# Fitting a nanobody to the helices of FlbT

A phenylalanine sits among the helical residues of this site on flagellum biosynthesis repressor protein FlbT 1 from Alsobacter metallidurans, with aspartates just before it and an arginine one turn after.

Target sequence: MRVDAGEVPVSFVLELKHHEVAYVGRAVLRNEGDRARITIDGHVPILREKEFMDPLTAKSPAENLYVAIQEMYLSGSDDAAGDFFSASRKLLSSLPHAQEPVSQLTNLVLTQEMSKALKVARTLIHLEGKSA

Starting nanobody (VHH): QVQLVESGGGSVQAGGSLRLSCAASGSTSSISFMAWFRQAPGKGREGVAVIGDITFDRDAVKGRFTISQDNAKNTLYLQMNSLKPEDTAMYYCAAWAYDSSYDSGGARGSTGYWGQGTQVTVSS

Predicted structure:
Amino acid sequence: MRVDAGEVPVSFVLELKHHEVAYVGRAVLRNEGDRARITIDGHVPILREKEFMDPLTAKSPAENLYVAIQEMYLSGSDDAAGDFFSASRKLLSSLPHAQEPVSQLTNLVLTQEMSKALKVARTLIHLEGKSA
Amino acid sequence: QVQLVESGGGSVQAGGSLRLSCAASGSTSSISFMAWFRQAPGKGREGVAVIGDITFDRDAVKGRFTISQDNAKNTLYLQMNSLKPEDTAMYYCAAWAYDSSYDSGGARGSTGYWGQGTQVTVSS
């Protein structure tokens, strides 16, 4: 989804299966009941369970890129930007043909389009796996 | 520890030029990346340009701003040409370093350092 002009519309619908989680900022939201439909009003970072990467399992440069973006997104802080740049350097060293998508990704990160950046980083993880 | 001090901000008419400087001191040999960020009133902080092992040019400033570095003086520069009113912002120098004295039981990434900012105002 394109995000050109600052803030996303403030109403977000979240559907969770039994025991499924979502990450809302630094909080974890877990559905303990039957399938739930939740509306979230406000400007808060949200990741669904399948979109979250456990930092302890990230191994590759592309996975480390994803984790750095994820941290900046959920925390609202630029502190992980250095980790993002370091992982980018390592990725381009091992996969030089990823230069264009890494450039696209860097532009998204530096303009605070973190949700789009996570989607691009996910495709880089896939590309990295195919080059193995 | 790294300290960053920006200078060179000021007021200028549209179409004009400014050169920002950022003097780095302290443990500067550990710096891996340096960058300029800016923050306009009512907006989030955004990256302008990065220098290090990767190159980044923002579309909005492409061809008008040039980032450079003088390693002998530990100084980062931003040459800003063809300035527009929308370039009005507080400009920040940033640097990231790996601290080899890290001693925790967990993983630790780079440490970020930021200057105090220098104001650039472009009038139409």

Every structure and binding effect here is computed rather than measured. Numbering is sequential along each chain, not by an antibody scheme.

That phenylalanine, target F85, meets binder F33, V50 and W96, from the loops CDR1, CDR2 and CDR3 respectively. All swaps are in the binder, and each mutant is compared with the running best, initially the starting nanobody.

## V50W+W96R

Q: Is V50W+W96R predicted to gain or lose affinity?

A: It loses a great deal. V50 and W96 originally share target F85, and W96 also covers target A81 and G82. The mutant cannot be placed reliably, but bulk at 50 may crowd this patch, and arginine may suit its nonpolar surface poorly.

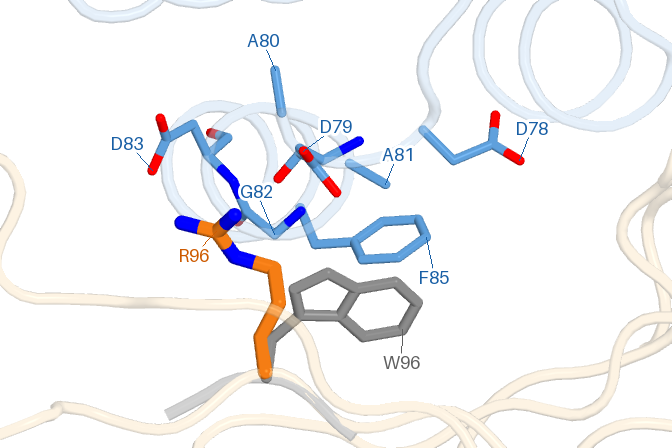
W96R overlaid on the earlier pose near target A81, G82 and F85, with the old side chain gray, the new one orange and target residues blue. Throughout, dashed lines are the polar contacts of just the one model drawn; the text goes by what most predictions agree on, which may be fewer bonds.

## S32L+F33I+S110D

Q: How does S32L+F33I+S110D affect predicted binding strength?

A: It decreases. In CDR1, L32 settles against target R89, while I33 keeps only target F85. In CDR3, D110 trades serine's hydrogen bonds with target D83 for bonds to target G82 and S86 and a salt bridge to R89. The pose shifts, perhaps because the aspartates repel.

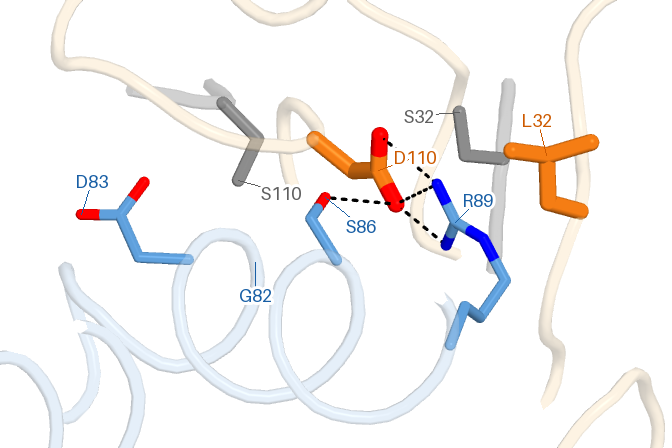
S110D and S32L beside target G82, D83, S86 and R89.

## F56L+W96M+S110I

Q: Does F56L+W96M+S110I reduce predicted binding?

A: Yes, sharply, and no dependable pose emerges. The swaps remove the CDR2 ring lying against target T106, N107 and L110, the CDR3 ring on target F85, and the hydroxyl beside target D83. Any of these losses could matter.

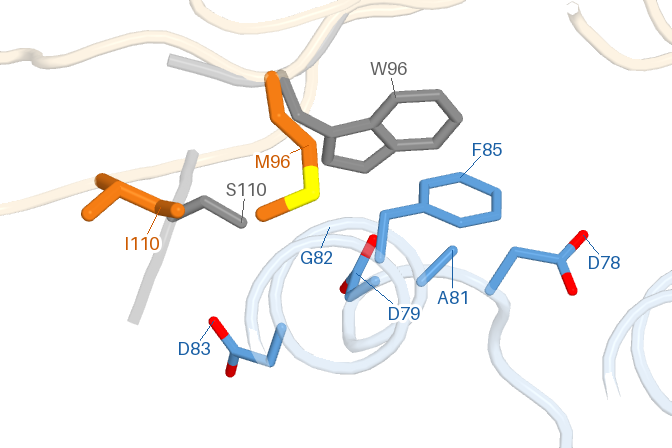
S110I and W96M overlaid on the earlier pose near target G82, D83 and F85.

## F56L+G109I+S110D

Q: Up, down or flat: predicted binding after F56L+G109I+S110D?

A: Far down, with the new contacts uncertain. Binder G109 only grazes target D83, but isoleucine may restrict CDR3's shape. Leucine also offers target L110 less surface than F56 does, and binder D110 could repel target D83.

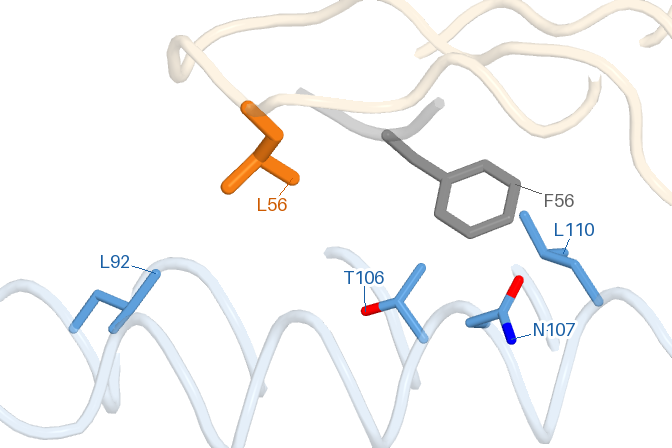
F56L overlaid on the earlier pose near target T106, N107 and L110.

## R58K+S110I

Q: Which prediction fits R58K+S110I: beneficial, detrimental or neutral?

A: Strongly detrimental. R58 in CDR2 originally rests on target T111, and lysine keeps its charge with less reach. Isoleucine cannot reproduce serine's side-chain hydrogen bonding to target D83. That is a plausible cost, though the mutant's placement is unresolved.

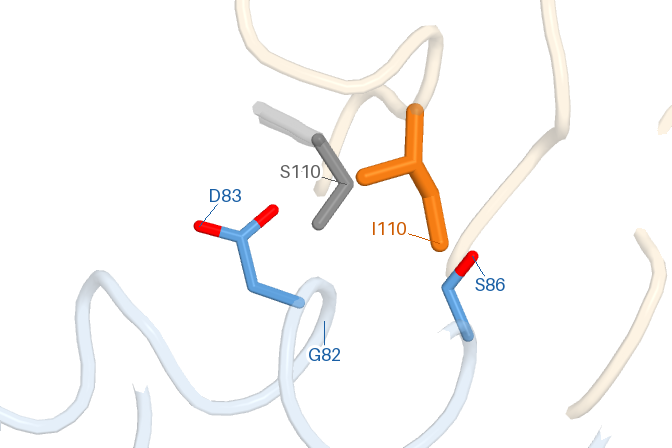
S110I beside target G82, D83 and S86.

## F33G+I54D+G109L

Q: Does F33G+I54D+G109L gain or lose modelled affinity?

A: It loses heavily and has no trustworthy pose. Glycine deletes the ring spanning target F85, S86 and R89, while aspartate puts charge where CDR2's I54 meets target S88. Both may cost packing, and leucine may stiffen CDR3.

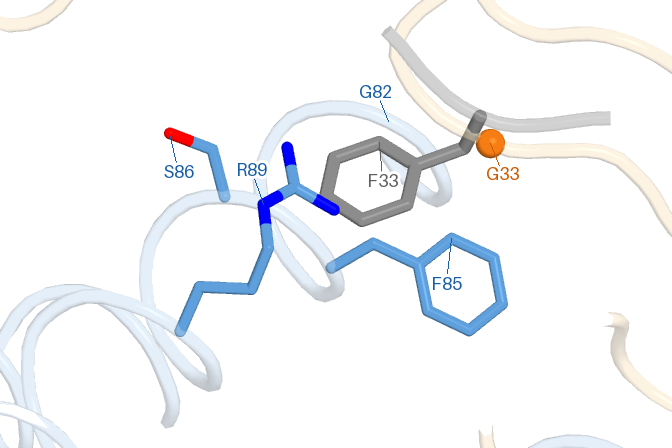
F33G beside target F85, S86 and R89.

## S32W+F33I

Q: What does S32W+F33I do to computed binding strength?

A: It lowers it. W32 reaches target F85, S86 and R89, the surface F33 formerly covers, while I33 touches only F85. Binder G109 gains a backbone hydrogen bond to target D83, but binder S110 loses bonds there. Moving the ring along CDR1 may disturb CDR3.

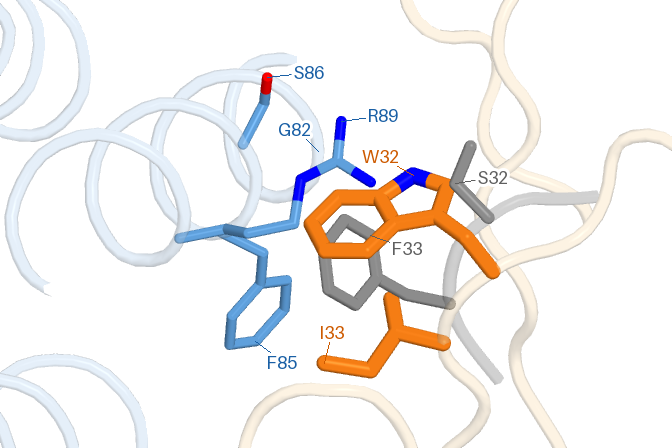
F33I and S32W beside target F85, S86 and R89.

## V50W+W96H

Q: Is V50W+W96H expected to reduce binding?

A: Yes, greatly, leaving the pose in doubt. Histidine offers a smaller, more polar ring to target A81, G82 and F85. V50W is present again, so crowding near target F85 is an equally plausible cause.

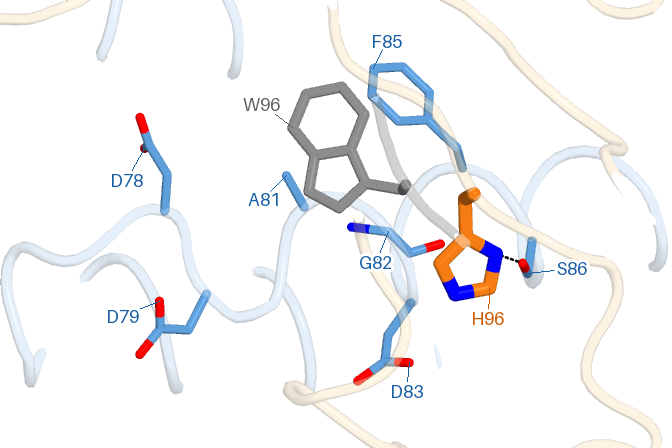
W96H beside target A81, G82 and F85.

## F56H+S110T

Q: Is predicted binding up, down or flat after F56H+S110T?

A: Up, and this mutant becomes the running best. Binder T110 retains serine's hydrogen bonds to target D83 while adding a methyl group. H56 lies against target S103 and T106, giving up packing on N107 and L110. Binder D59 gains a hydrogen bond to target N107, and F33 leaves target R89. Histidine may suit its polar neighbours, but neither swap is tested alone.

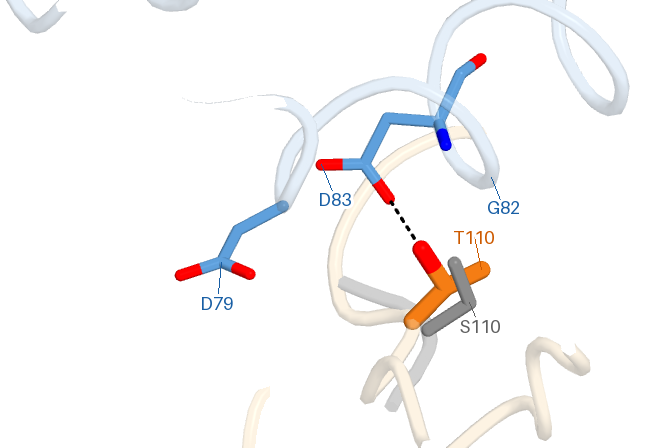
S110T beside target D79, G82 and D83.

## R108V+G109N

Q: Is R108V+G109N predicted to be beneficial, detrimental or neutral?

A: Detrimental. Both CDR3 positions only brush target D83 before and after, with V108 also skimming target S86 and K90. Binder H56 even gains packing on target L110, so the contacts do not explain the decline.

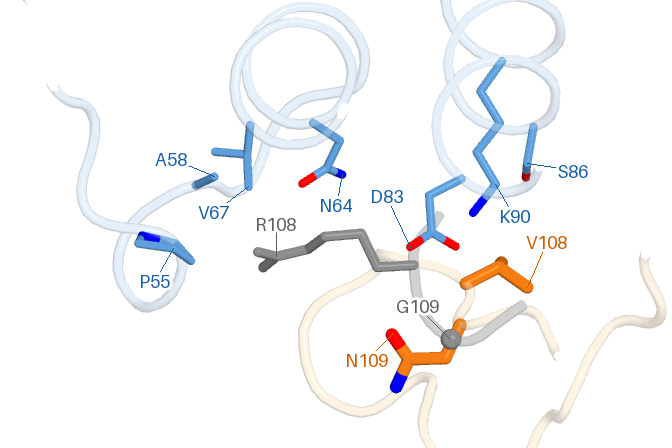
R108V and G109N beside target D83, S86 and K90.

## F33V+D53T

Q: Is F33V+D53T expected to gain or lose affinity?

A: It loses a lot. V33 holds target F85 but drops S86. In CDR2, T53 still touches target R89 but lacks aspartate's salt bridge, and binder I54 slips off that arginine. Lost charge pairing and reduced coverage may both contribute.

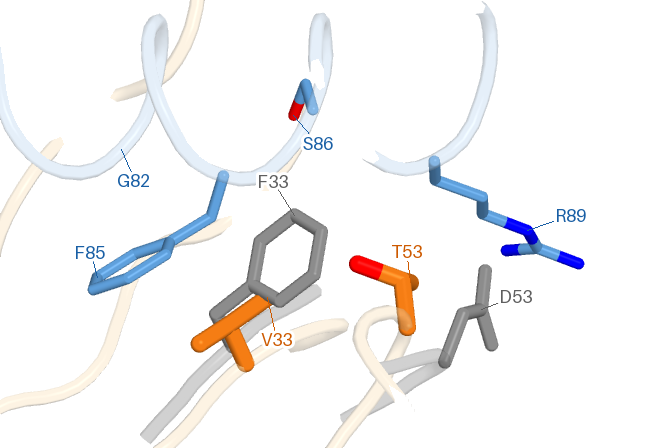
D53T and F33V beside target F85, S86 and R89.

## W96Q+G109I

Q: What is the impact of W96Q+G109I on modelled binding strength?

A: It falls steeply, with no reliable placement. In the running best, W96 covers target A81, G82 and F85 and hydrogen-bonds to the backbone of target D79. Glutamine probably cannot replace that broad face, though losing glycine's flexibility could also hurt.

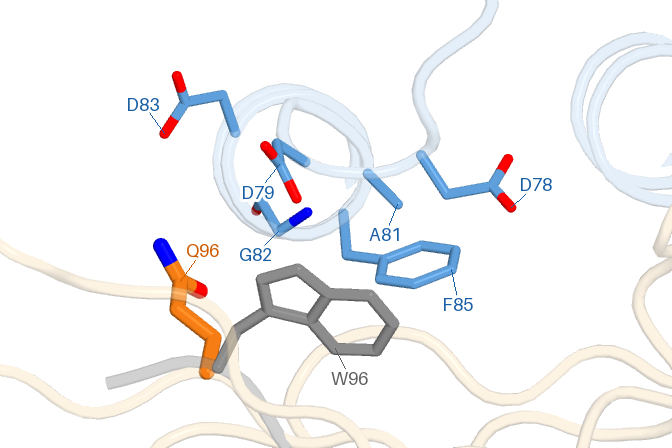
W96Q overlaid on the earlier pose near target D79, A81, G82 and F85.

## H56Y+R108K

Q: Does H56Y+R108K reduce computed binding?

A: Yes. Y56 leaves target S103, lies along T106, N107 and L110, and hydrogen-bonds to N107, while binder D59 loses its own bond there. K108 reaches the backbone of target P55. The new bonds apparently fail to repay what is displaced.

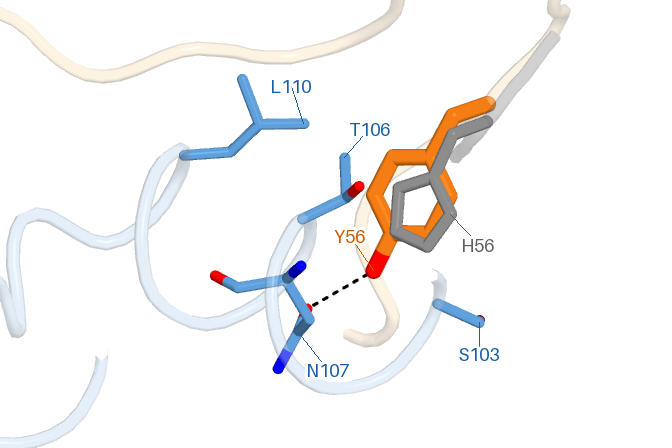
H56Y beside target S103, T106, N107 and L110.

## S32Q+F33W+G105N

Q: Up, down or flat: expected binding after S32Q+F33W+G105N?

A: Up, and all three swaps join the running best. W33 keeps target F85 and S86, extends to G82 and R89, and hydrogen-bonds to S86, although binder D59 loses a backbone bond to target N107. Positions 32 and 105 make no lasting contact before or after. Tryptophan's larger ring and NH donor are therefore the likeliest explanation, though not an isolated one.

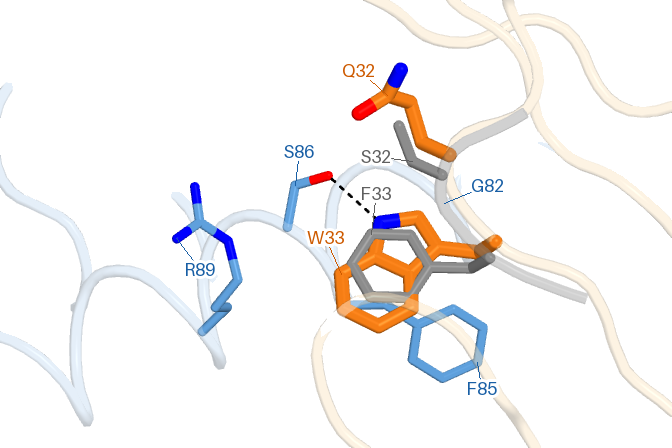
F33W and S32Q beside target G82, F85, S86 and R89.

## D59L+R108K

Q: Which label suits the predicted effect of D59L+R108K: beneficial, detrimental or neutral?

A: Severely detrimental. In CDR2, L59 exchanges a hydrogen bond to target N107 for packing on T106, while K108, like arginine, merely grazes target D83. Binder V61 gains target L110 and T111, but W33, D53 and H56 lose packing on target G82, R89 and S103 respectively. This suggests a cost spread across the interface.

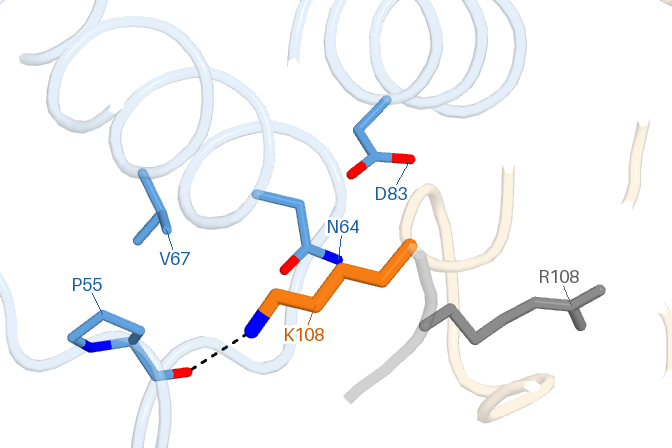
R108K beside target P55, N64, V67 and D83.

## D53E+I54Y

Q: Does D53E+I54Y gain or lose predicted affinity?

A: It gains, becoming the running best. E53 preserves the salt bridge to target R89. Where I54 hardly reaches the target, Y54 lies against target F85, S88 and R89 and hydrogen-bonds to the F85 backbone. Binder F37 picks up target L110, and W96 and T110 gain contacts with target D79, although binder D59 and W96 lose hydrogen bonds. Tyrosine plausibly fills spare room, and glutamate's extra reach may help.

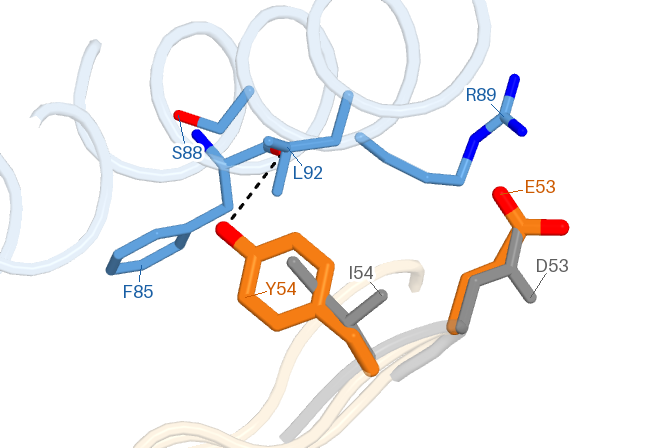
I54Y and D53E beside target F85, S88, R89 and L92.

## The resulting nanobody

The overall best carries S32Q+F33W+D53E+I54Y+F56H+G105N+S110T. It is predicted to bind far better than the start, with a confidently modelled interface.

Final sequence: QVQLVESGGGSVQAGGSLRLSCAASGSTSSIQWMAWFRQAPGKGREGVAVIGEYTHDRDAVKGRFTISQDNAKNTLYLQMNSLKPEDTAMYYCAAWAYDSSYDSNGARGTTGYWGQGTQVTVSS

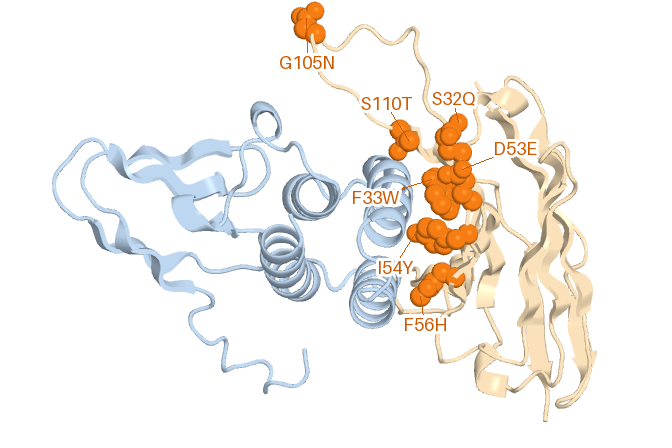
The whole final complex, with the target pale blue, the binder pale orange and side chains that differ from the start as orange spheres.

## What FlbT wants from a binder

The predictions favor broad aromatic side chains around target F85: binder W33, Y54 and W96, each also offering a hydrogen bond, with compact V50 alongside. They favor an acid at binder position 53 for target R89, and a small hydroxyl side chain at 110 for target D83.

On the neighbouring helix, binder H56 meets target S103, T106 and N107, while R58 covers target L110 and T111. The framework adds F37 packing and backbone hydrogen bonds from R45 and G47 to target Q112 and L110.

The predictions disfavor mutants that shrink binder position 33, replace W96, enlarge V50, or remove the acid at 53 or 59, the glycine at 109 or the hydroxyl at 110. Because these swaps all come in combinations, each preference remains an inference.